A proline in a proline-rich loop marked the binding site on the enamine deaminase RidA from Gammaproteobacteria, where the loop's backbone lay open to hydrogen bonding. A 76-residue minibinder was varied against this site. All structures and outcomes described here were model predictions, and none was checked by experiment.

Target sequence: MKIKHINPKTLFDSNPYAFTQVVVTKGKRMIHCSGQTACDKKMNFVGVGDLAAQAECALANLGLALAAAGAGPEHVARIRMYVVQYKPDYLPIIGAAIGKFFAPHPPPANTLIGVQSLALPEFMIEIEATAVID

Starting binder sequence: DPTLKATDAPGLTAKVKYFKVKGKPIAAKFMLYDEDDNLLPGQVVVDKKKGESVEDLAKRLAAAASKAFGVKVVLV

Predicted starting complex, target first:
């Protein structure tokens, strides 16, 4: 499996903001992870009202989903993040969480979108991913 | 906010990102770029501890970055 992280000089440097402008992958298998939310395996809510705790939990669950397919954070080509009633004050919290989860590897491509609601009202953030392995 | 420098790595450029909520850092990230502005692998992120000064946060980041990249990273 080969992964290339490209921040072309024609676009702004996205690395401080915890994403890469372009990610190119070459591998045998694509892994599609369902969106992960802040809950445990019994569906108990984690970090209700606390975006930082929810982002950490959702990313930890994403790590478990990746591991089930034989992948890790280094194999993730892109993520998408859905944040309930997003406001700019959330960005540093989310950026720190992404940075910690993917370090020491370069960050994946990302789309971050505010949404009206998620499947349950306690969830503030949902994170899906696509990864590639051989 | 404190800056960091890689003192024994000529031609490399260090950048620090402080993630801030309401002007207060909650975490910091260290990045190292080669002479062609390519990001080097080994990025480091540390959470700010409760009650920790931004200077002490920067010192902990510098220590972690020194270990991760195998170079001397210091507060400037």
């Amino acid at each position: 499996m080969k992964i290339k992280h490209i921040n072309p000089k024609t676009l702004f440097d996205s690395n401080p903001y915890a994403f890469t402008q372009v990610v190119v992958t070459k591998g045998k298998r694509m892994i599609h992870c369902s969106g992960q939310t802040a809950c445990d395996k019994k569906m108990n809510f984690v970090g209700v009202g606390d975006l930082a705790a929810q982002a950490e939990c959702a990313l930890a669950n994403l790590g478990l989903a990746l591991a089930a397919a034989g992948a890790g954070p280094e194999h993730v080509a892109r993520i998408r993040m859905y944040v309930v009633q997003y406001k700019p004050d959330y960005l540093p919290i989310i950026g720190a969480a992404i940075g910690k989860f993917f370090a020491p590897h370069p960050p994946p491509a990302n789309t971050l979108i505010g949404v009206q609601s998620l499947a349950l009202p306690e969830f503030m953030i949902e994170i899906e991913a696509t990864a590639v392995i051989d | 906010d404190p800056t960091l420098k890689a003192t024994d790595a000529p031609g490399l450029t260090a950048k620090v990102k402080y993630f801030k909520v309401k002007g207060k850092p909650i975490a910091a990230k260290f990045m190292l770029y080669d002479e062609d502005d390519n990001l080097l692998p080994g990025q480091v992120v540390v959470d700010k501890k409760k009650g920790e000064s931004v200077e002490d946060l920067a010192k902990r980041l510098a220590a972690a970055a020194s270990k991760a990249f195998g170079v001397k990273v210091v507060l400037v």

That proline, target P104, formed backbone hydrogen bonds with G42 and Q43 in the binder's fourth strand. Binder F19, V21, I26, V45 and D47 covered the target helix from P92 to K100. Binder K15, K17, K29, M31, Y33 and L39 met the target loop carrying D13, N15 and P16, while binder D36 reached target K9. This design served as the first lead.

For the Q43N variant, the predicted affinity held steady. Like glutamine, the shorter asparagine hydrogen-bonded to the backbone of target H105 and kept the main-chain bond with P104. Binder L39 also came to rest against target P106. In this setting either amide apparently sufficed, and the replacement was not retained.

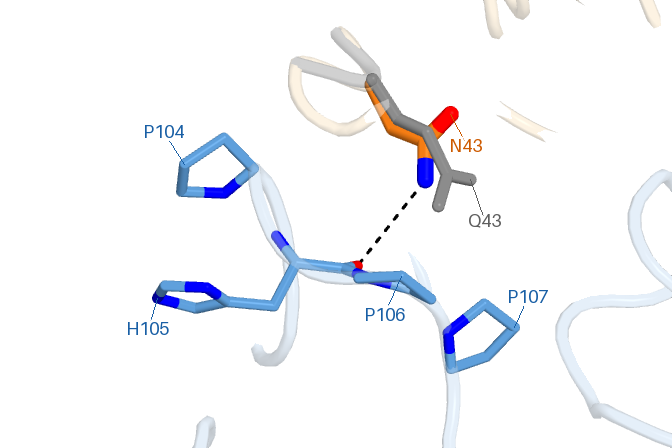
Q43N near target P104, H105 and P106, with the old side chain in gray, the new one in orange and target residues in blue. In every panel, a dashed line is a polar contact in that particular model; only those that persist from model to model count as bonds in the text.

With K29M, affinity for the target was expected to increase greatly. The lysine, in the binder's third strand, had donated a hydrogen bond to the backbone of target N15, whereas methionine lay against the ring of P16. Binder L39 gained contact with target P106, although the backbone bonds from binder D36 to target K9 and from binder Q43 to target P104 were lost. A flexible nonpolar chain plausibly suited the proline surface better than a charged group, which is costly to remove from water. This design became the current lead.

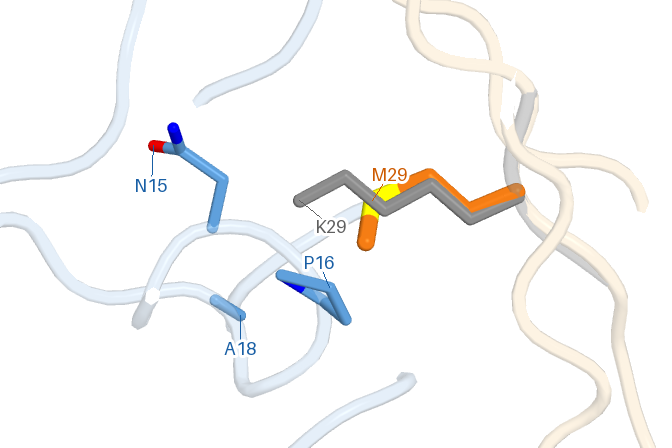
K29M beside target N15, P16 and A18.

According to the prediction, A27L+P41I made the binder much worse at holding the target. Binder A27 had only grazed target A96, and leucine reached both A96 and K100. Isoleucine at position 41 lost the proline's light contact with target P104 and P106. Binder N38 and L40 gained contacts, but I26 left target I93, and L39 left N15 and P106. The added bulk or the loss of proline's rigidity may have shifted the binder, though the two effects could not be separated.

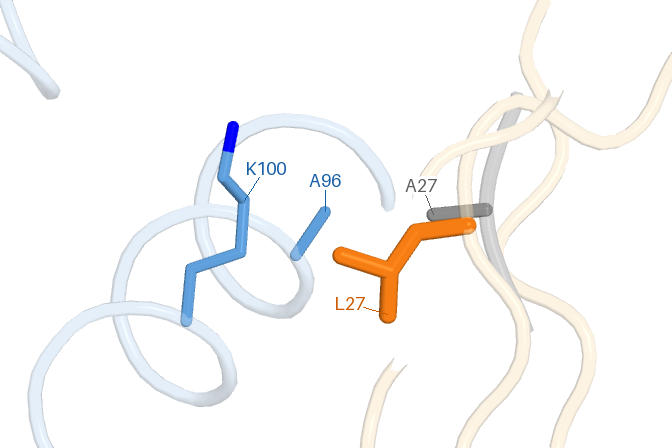
A27L facing target A96 and K100.

In terms of predicted binding, G42K was a large step backward from the current lead. The glycine's backbone bond with target P104 disappeared, and lysine merely brushed that residue. Binder D36 and Q43 recovered their backbone bonds, but Q43 lost its bond to target H105 and L39 left P106. The binder's strand probably passed too close to the target loop here to accommodate a long, charged side chain.

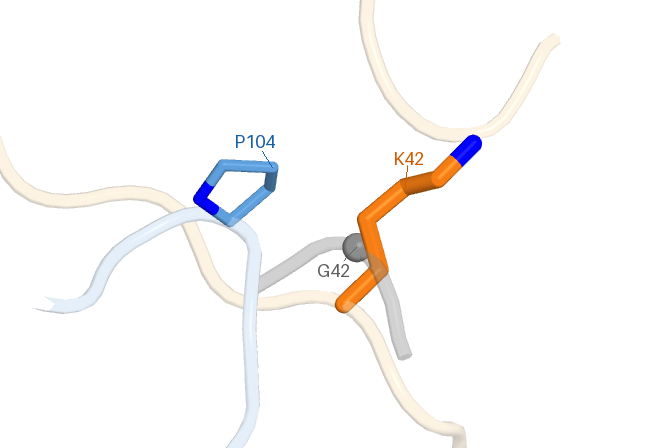
G42K next to target P104.

With D1E, the binder was expected to bind the target much as before. Neither acid made lasting contact with the target from the binder's N-terminus, so the extra methylene group had little to act on. A new contact between binder V21 and target P92 brought no evident benefit, and the K29M design remained the current lead.

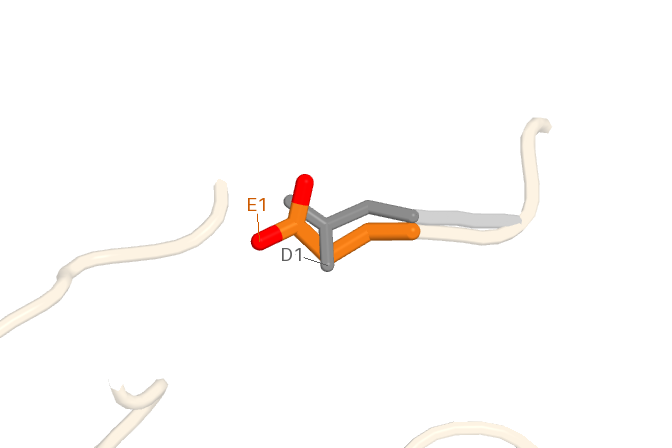
D1E, with no target residue close enough to be drawn.

The Y33R variant was predicted to be far less able to bind the target. The tyrosine, in the binder's third strand, had both hydrogen-bonded to target D13 and rested against it. Arginine formed a salt bridge with D13, but the existing bridge from binder K15 was lost, and V21 again reached target P92. The replacement thus seemed to trade one ion pair for another while giving up the aromatic surface and placing like charges close together.

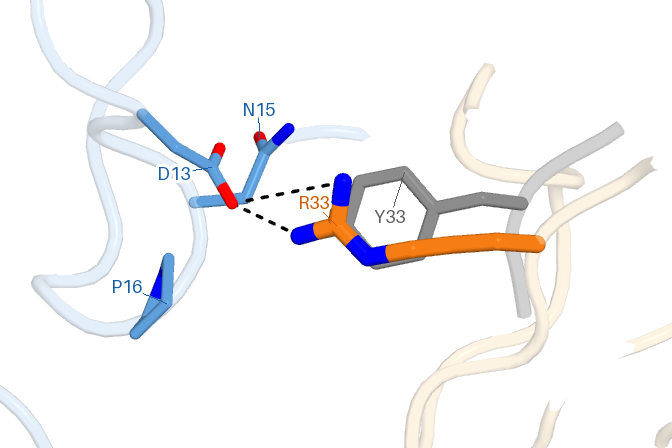
Y33R near target D13, N15 and P16.

For the D37T variant, the computed affinity improved. The aspartate, in the binder loop between the third and fourth strands, had made only marginal contact with target K9. Threonine lay against K9 and hydrogen-bonded to the backbone of N7. Binder N38 also bonded to that backbone, Y33 extended onto target N15 and V21 met P92, while G42 lost its bond with P104. A small, neutral side chain offering both a hydroxyl and a methyl group apparently fitted better than an acid, despite the nearby lysine. The K29M+D37T design became the current lead.

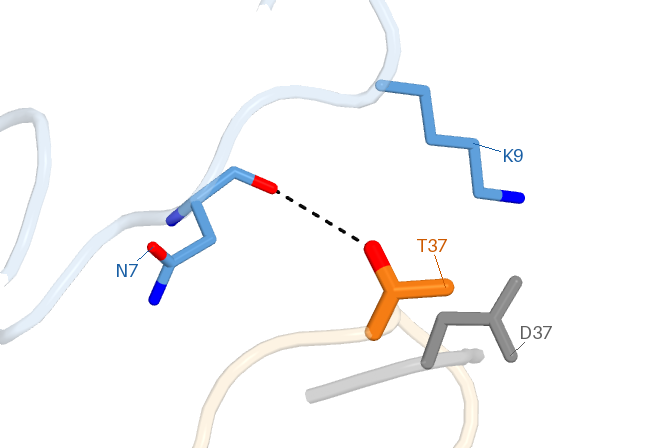
D37T beside target N7 and K9.

In the event of L39N+G42K, affinity was predicted to decrease sharply. In the current lead, binder L39 had rested on target N15 and P106, and G42 had lain lightly against P104, H105 and P106. The variant could not be placed reliably on the target, so no new contacts could be assigned to either residue.

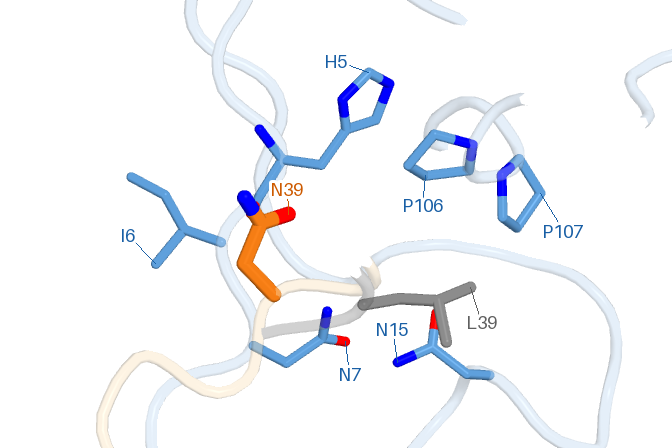
L39N near target I6, N7, N15 and P106, with the variant superimposed on the earlier design's pose.

According to the prediction, G42K alone also made the current lead far worse at holding the target. Its position on the target was again uncertain, showing that the lysine was enough to produce such a loss without L39N. Because G42 no longer bonded to target P104 in this lead, the loss of that bond could not be the whole explanation. Crowding against the target loop, or a need for glycine's backbone flexibility, fitted all the G42K designs better.

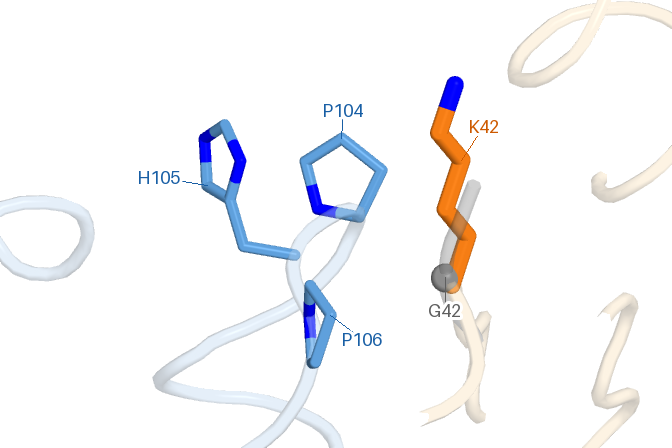
G42K near target P104, H105 and P106, with the variant superimposed on the earlier design's pose.

In terms of modelled binding, L39N+P41K was an improvement over the current lead. Where leucine had covered target N15 and P106, asparagine lay against I6 and hydrogen-bonded to the backbone of N7. Binder L40 took up contact with N15. Lysine at position 41 only skimmed target P106, much as the proline had skimmed P104 and P106. Binder D36 regained its bond to target K9, and N38 now bonded to N7 through its own backbone. The loop appeared to have rearranged so that polar groups met the target's N-terminal segment while a leucine still covered N15. Neither replacement could be credited alone, and both were carried into the current lead.

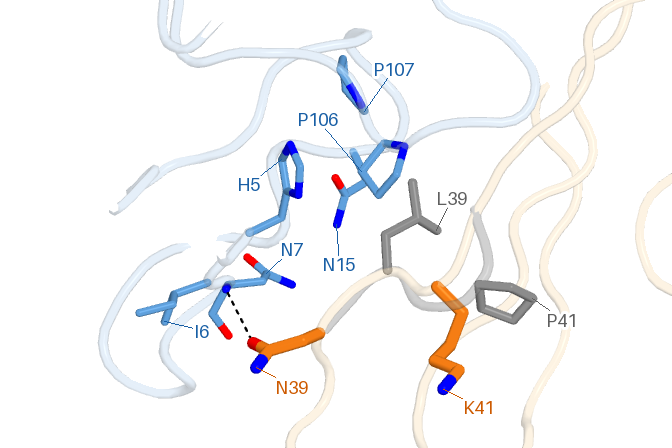
L39N+P41K near target I6, N7, N15 and P106.

With A27D+Q43V, the binder was expected to bind the target far less avidly. By this stage binder Q43 hydrogen-bonded to the backbones of target G99 and H105, lay against G99 and A103, and again paired with P104 through its main chain. Valine kept the pairing and touched A103 and P104, but had no side-chain group for hydrogen bonding. Binder V44 and F69, which contacted target P104 in the lead, lost those contacts. Aspartate at position 27 pressed a charge against nonpolar target A96, so either replacement could have contributed.

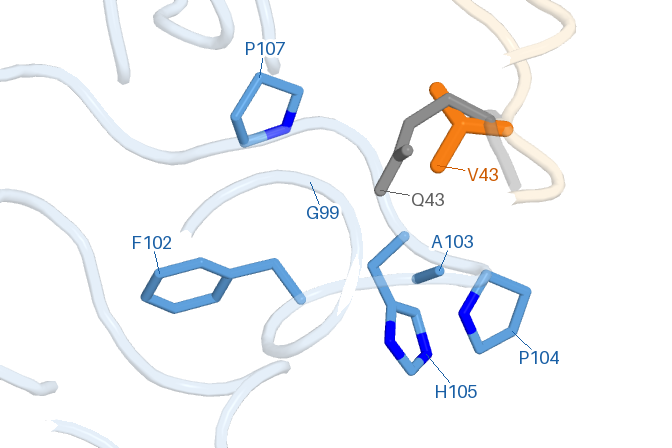
Q43V among target G99, A103, P104 and H105.

The L40V+F69M variant was predicted to be less able to bind the target. Valine preserved the contacts of binder L40 with target N15 and P106. Methionine, in the binder's helix, did not maintain the contact of F69 with target P104, and binder V44 also left that proline. Aromatic rings stack well on proline, which made the loss of phenylalanine a plausible cause, although the smaller valine may have shared responsibility.

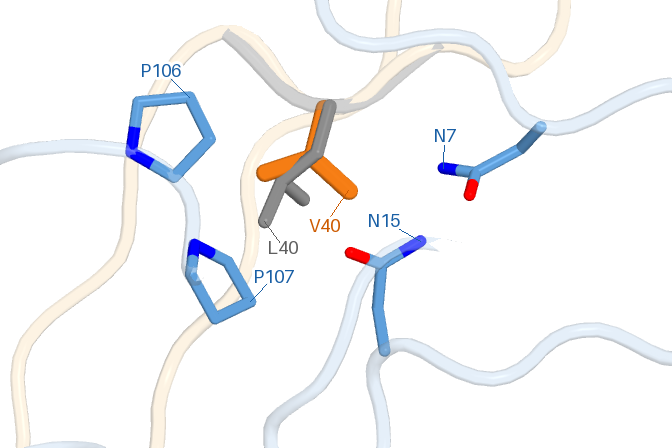
L40V near target N15 and P106.

For the Q43N variant of the current lead, the predicted affinity declined steeply. Asparagine kept the main-chain bond with target P104 but lost the bonds to G99 and H105 and the contacts with G99 and A103. Binder V44 and F69 left P104, and N38 lost its bond to target N7. The same replacement had been neutral in the starting design, where glutamine did not engage G99. Once the side chain spanned G99 and H105, its full length apparently mattered.

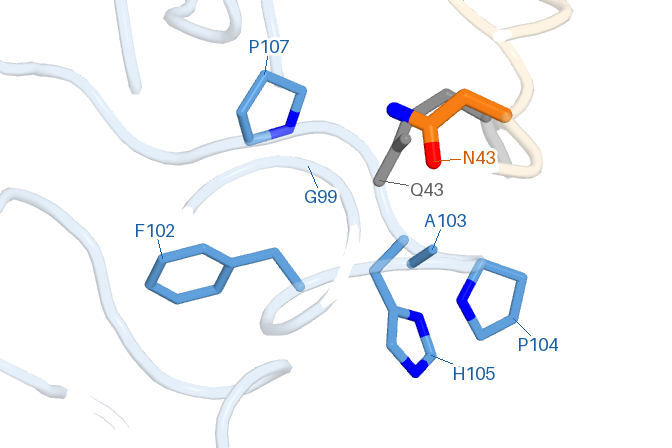
Q43N near target G99, A103, P104 and H105.

In the event of Q43K, affinity was likewise expected to decrease greatly. Lysine was long enough to lie along target G99, F102, A103 and P104, and the main-chain bond persisted, but glutamine's bonds to G99 and H105 were not reproduced. Binder D36 and N38 also lost their hydrogen bonds, and N39 left target I6. Length alone was therefore insufficient, probably because a charged amine could not substitute for a neutral amide in this enclosed position.

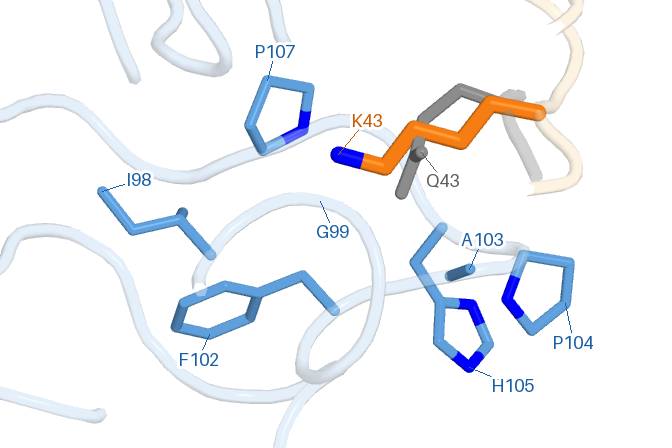
Q43K among target G99, F102, A103 and P104.

According to the prediction, K20H+L40A made the binder far worse at holding the target. Position 20, in the binder's second strand, made only slight contact with target P92 as either lysine or histidine. Alanine at position 40 still touched target P106 but no longer reached N15, and binder N38 lost its bond to N7. The contacts pointed to the truncated leucine as the likelier cause, although it was not tested alone.

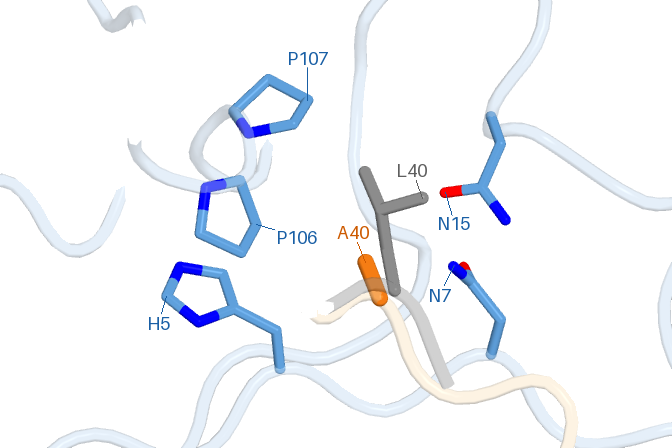
L40A near target N15 and P106.

In terms of computed binding, Q43R was a large step backward from the current lead. Arginine retained the bonds to target P104 and H105 and lay against G99 and P107, but lost the hydrogen bond to G99 and the contact with A103. Binder N38 lost its bond to target N7, N39 left I6, and V44 left P104. Every replacement of Q43 in this lead had given up the G99 bond, suggesting that glutamine's size and amide together allowed it to link the target's helix and loop.

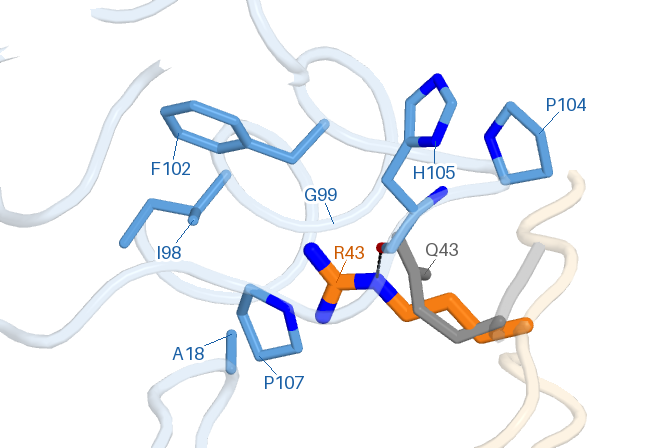
Q43R near target G99, P104, H105 and P107.

With K20A+F69A, the binder was expected to bind the target less avidly. Alanine at position 20 remained at the margin of target P92, as lysine had been. Alanine at position 69 lost the contact with target P104, and binder V44 again left it too. The resemblance to L40V+F69M supported a role for the aromatic ring, although neither design isolated it.

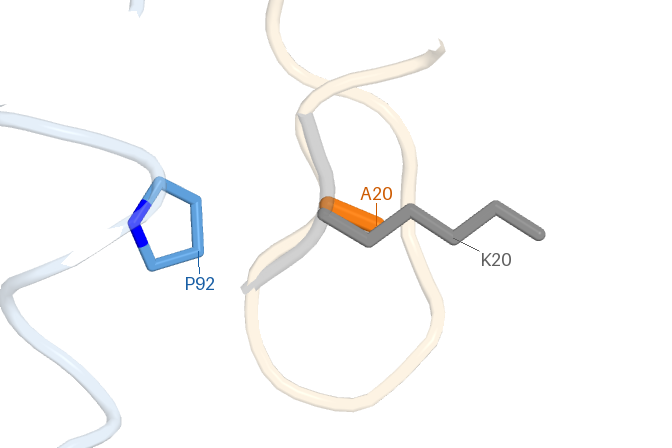
K20A beside target P92.

The N38D+L40D variant was predicted to be much less able to bind the target. Binder N38 had bonded to target N7 and rested on K9, whereas aspartate touched I6 instead. Aspartate at position 40 stayed against target P106 and exchanged leucine's nonpolar contact with N15 for a hydrogen bond. Binder D36 lost its bond to target K9, and N39 lost both I6 and N7. Additional acids in an already acidic loop may have distorted it through mutual repulsion, or been costly to bury.

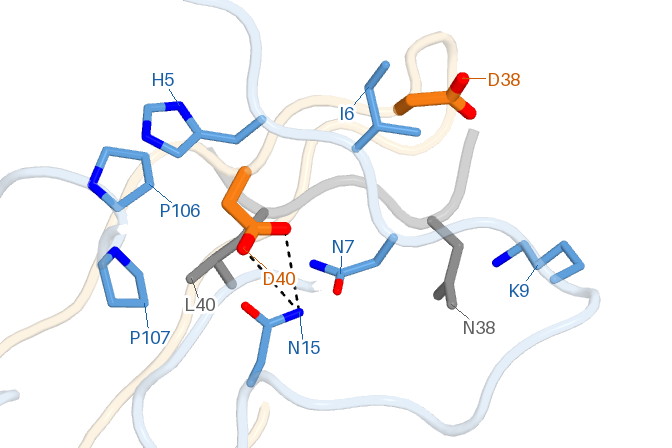
N38D+L40D near target I6, N7, K9, N15 and P106.

For the K17R variant, the predicted affinity held steady. The lysine, in the binder's second strand, had lain against target P16, and arginine instead hydrogen-bonded to that residue's backbone. The exchange between long, basic side chains appeared to be an even one, and the current lead was kept.

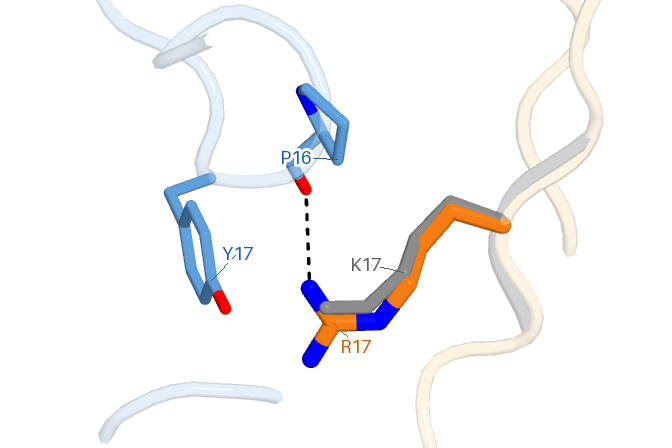
K17R beside target P16 and Y17.

The best design overall was therefore K29M+D37T+L39N+P41K, which had a confidently modelled interface and was predicted to bind far better than the starting design. Binder T37 was no longer among its main contacts, with N38 and N39 engaging target N7 instead.

Final binder sequence: DPTLKATDAPGLTAKVKYFKVKGKPIAAMFMLYDEDTNNLKGQVVVDKKKGESVEDLAKRLAAAASKAFGVKVVLV

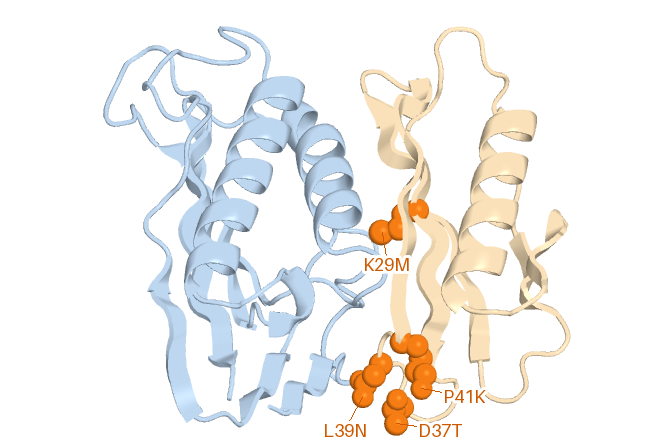
The final complex, with the target in pale blue, the binder in pale orange and the side chains that differ from the start as orange spheres.

Overall, the predictions favored nonpolar cover for the target's prolines and neutral hydrogen-bonding groups for its exposed backbone. The clearest single-residue preferences were binder M29 against target P16, Y33 beside the salt bridge from binder K15 to target D13, glycine at position 42, and, in the refined interface, Q43 spanning target G99 and H105. Along target I6 to K9, the favored binder loop had threonine at position 37 and asparagines at 38 and 39. Paired replacements suggested, less firmly, keeping binder L40 over target N15 and P106, and F69 on P104. Binder F19, V21, I26, V45 and D47 covered the target helix, and M31 covered N15 and P16, but these positions were never varied. Conservative replacements at binder positions 1 and 17 made little predicted difference. The predictions disfavored arginine at 33, lysine at 42, shorter or basic side chains at 43 in the refined interface, and added acids at 38 and 40 together. They also weighed against designs that enlarged A27, and against new contacts gained at the expense of established ones.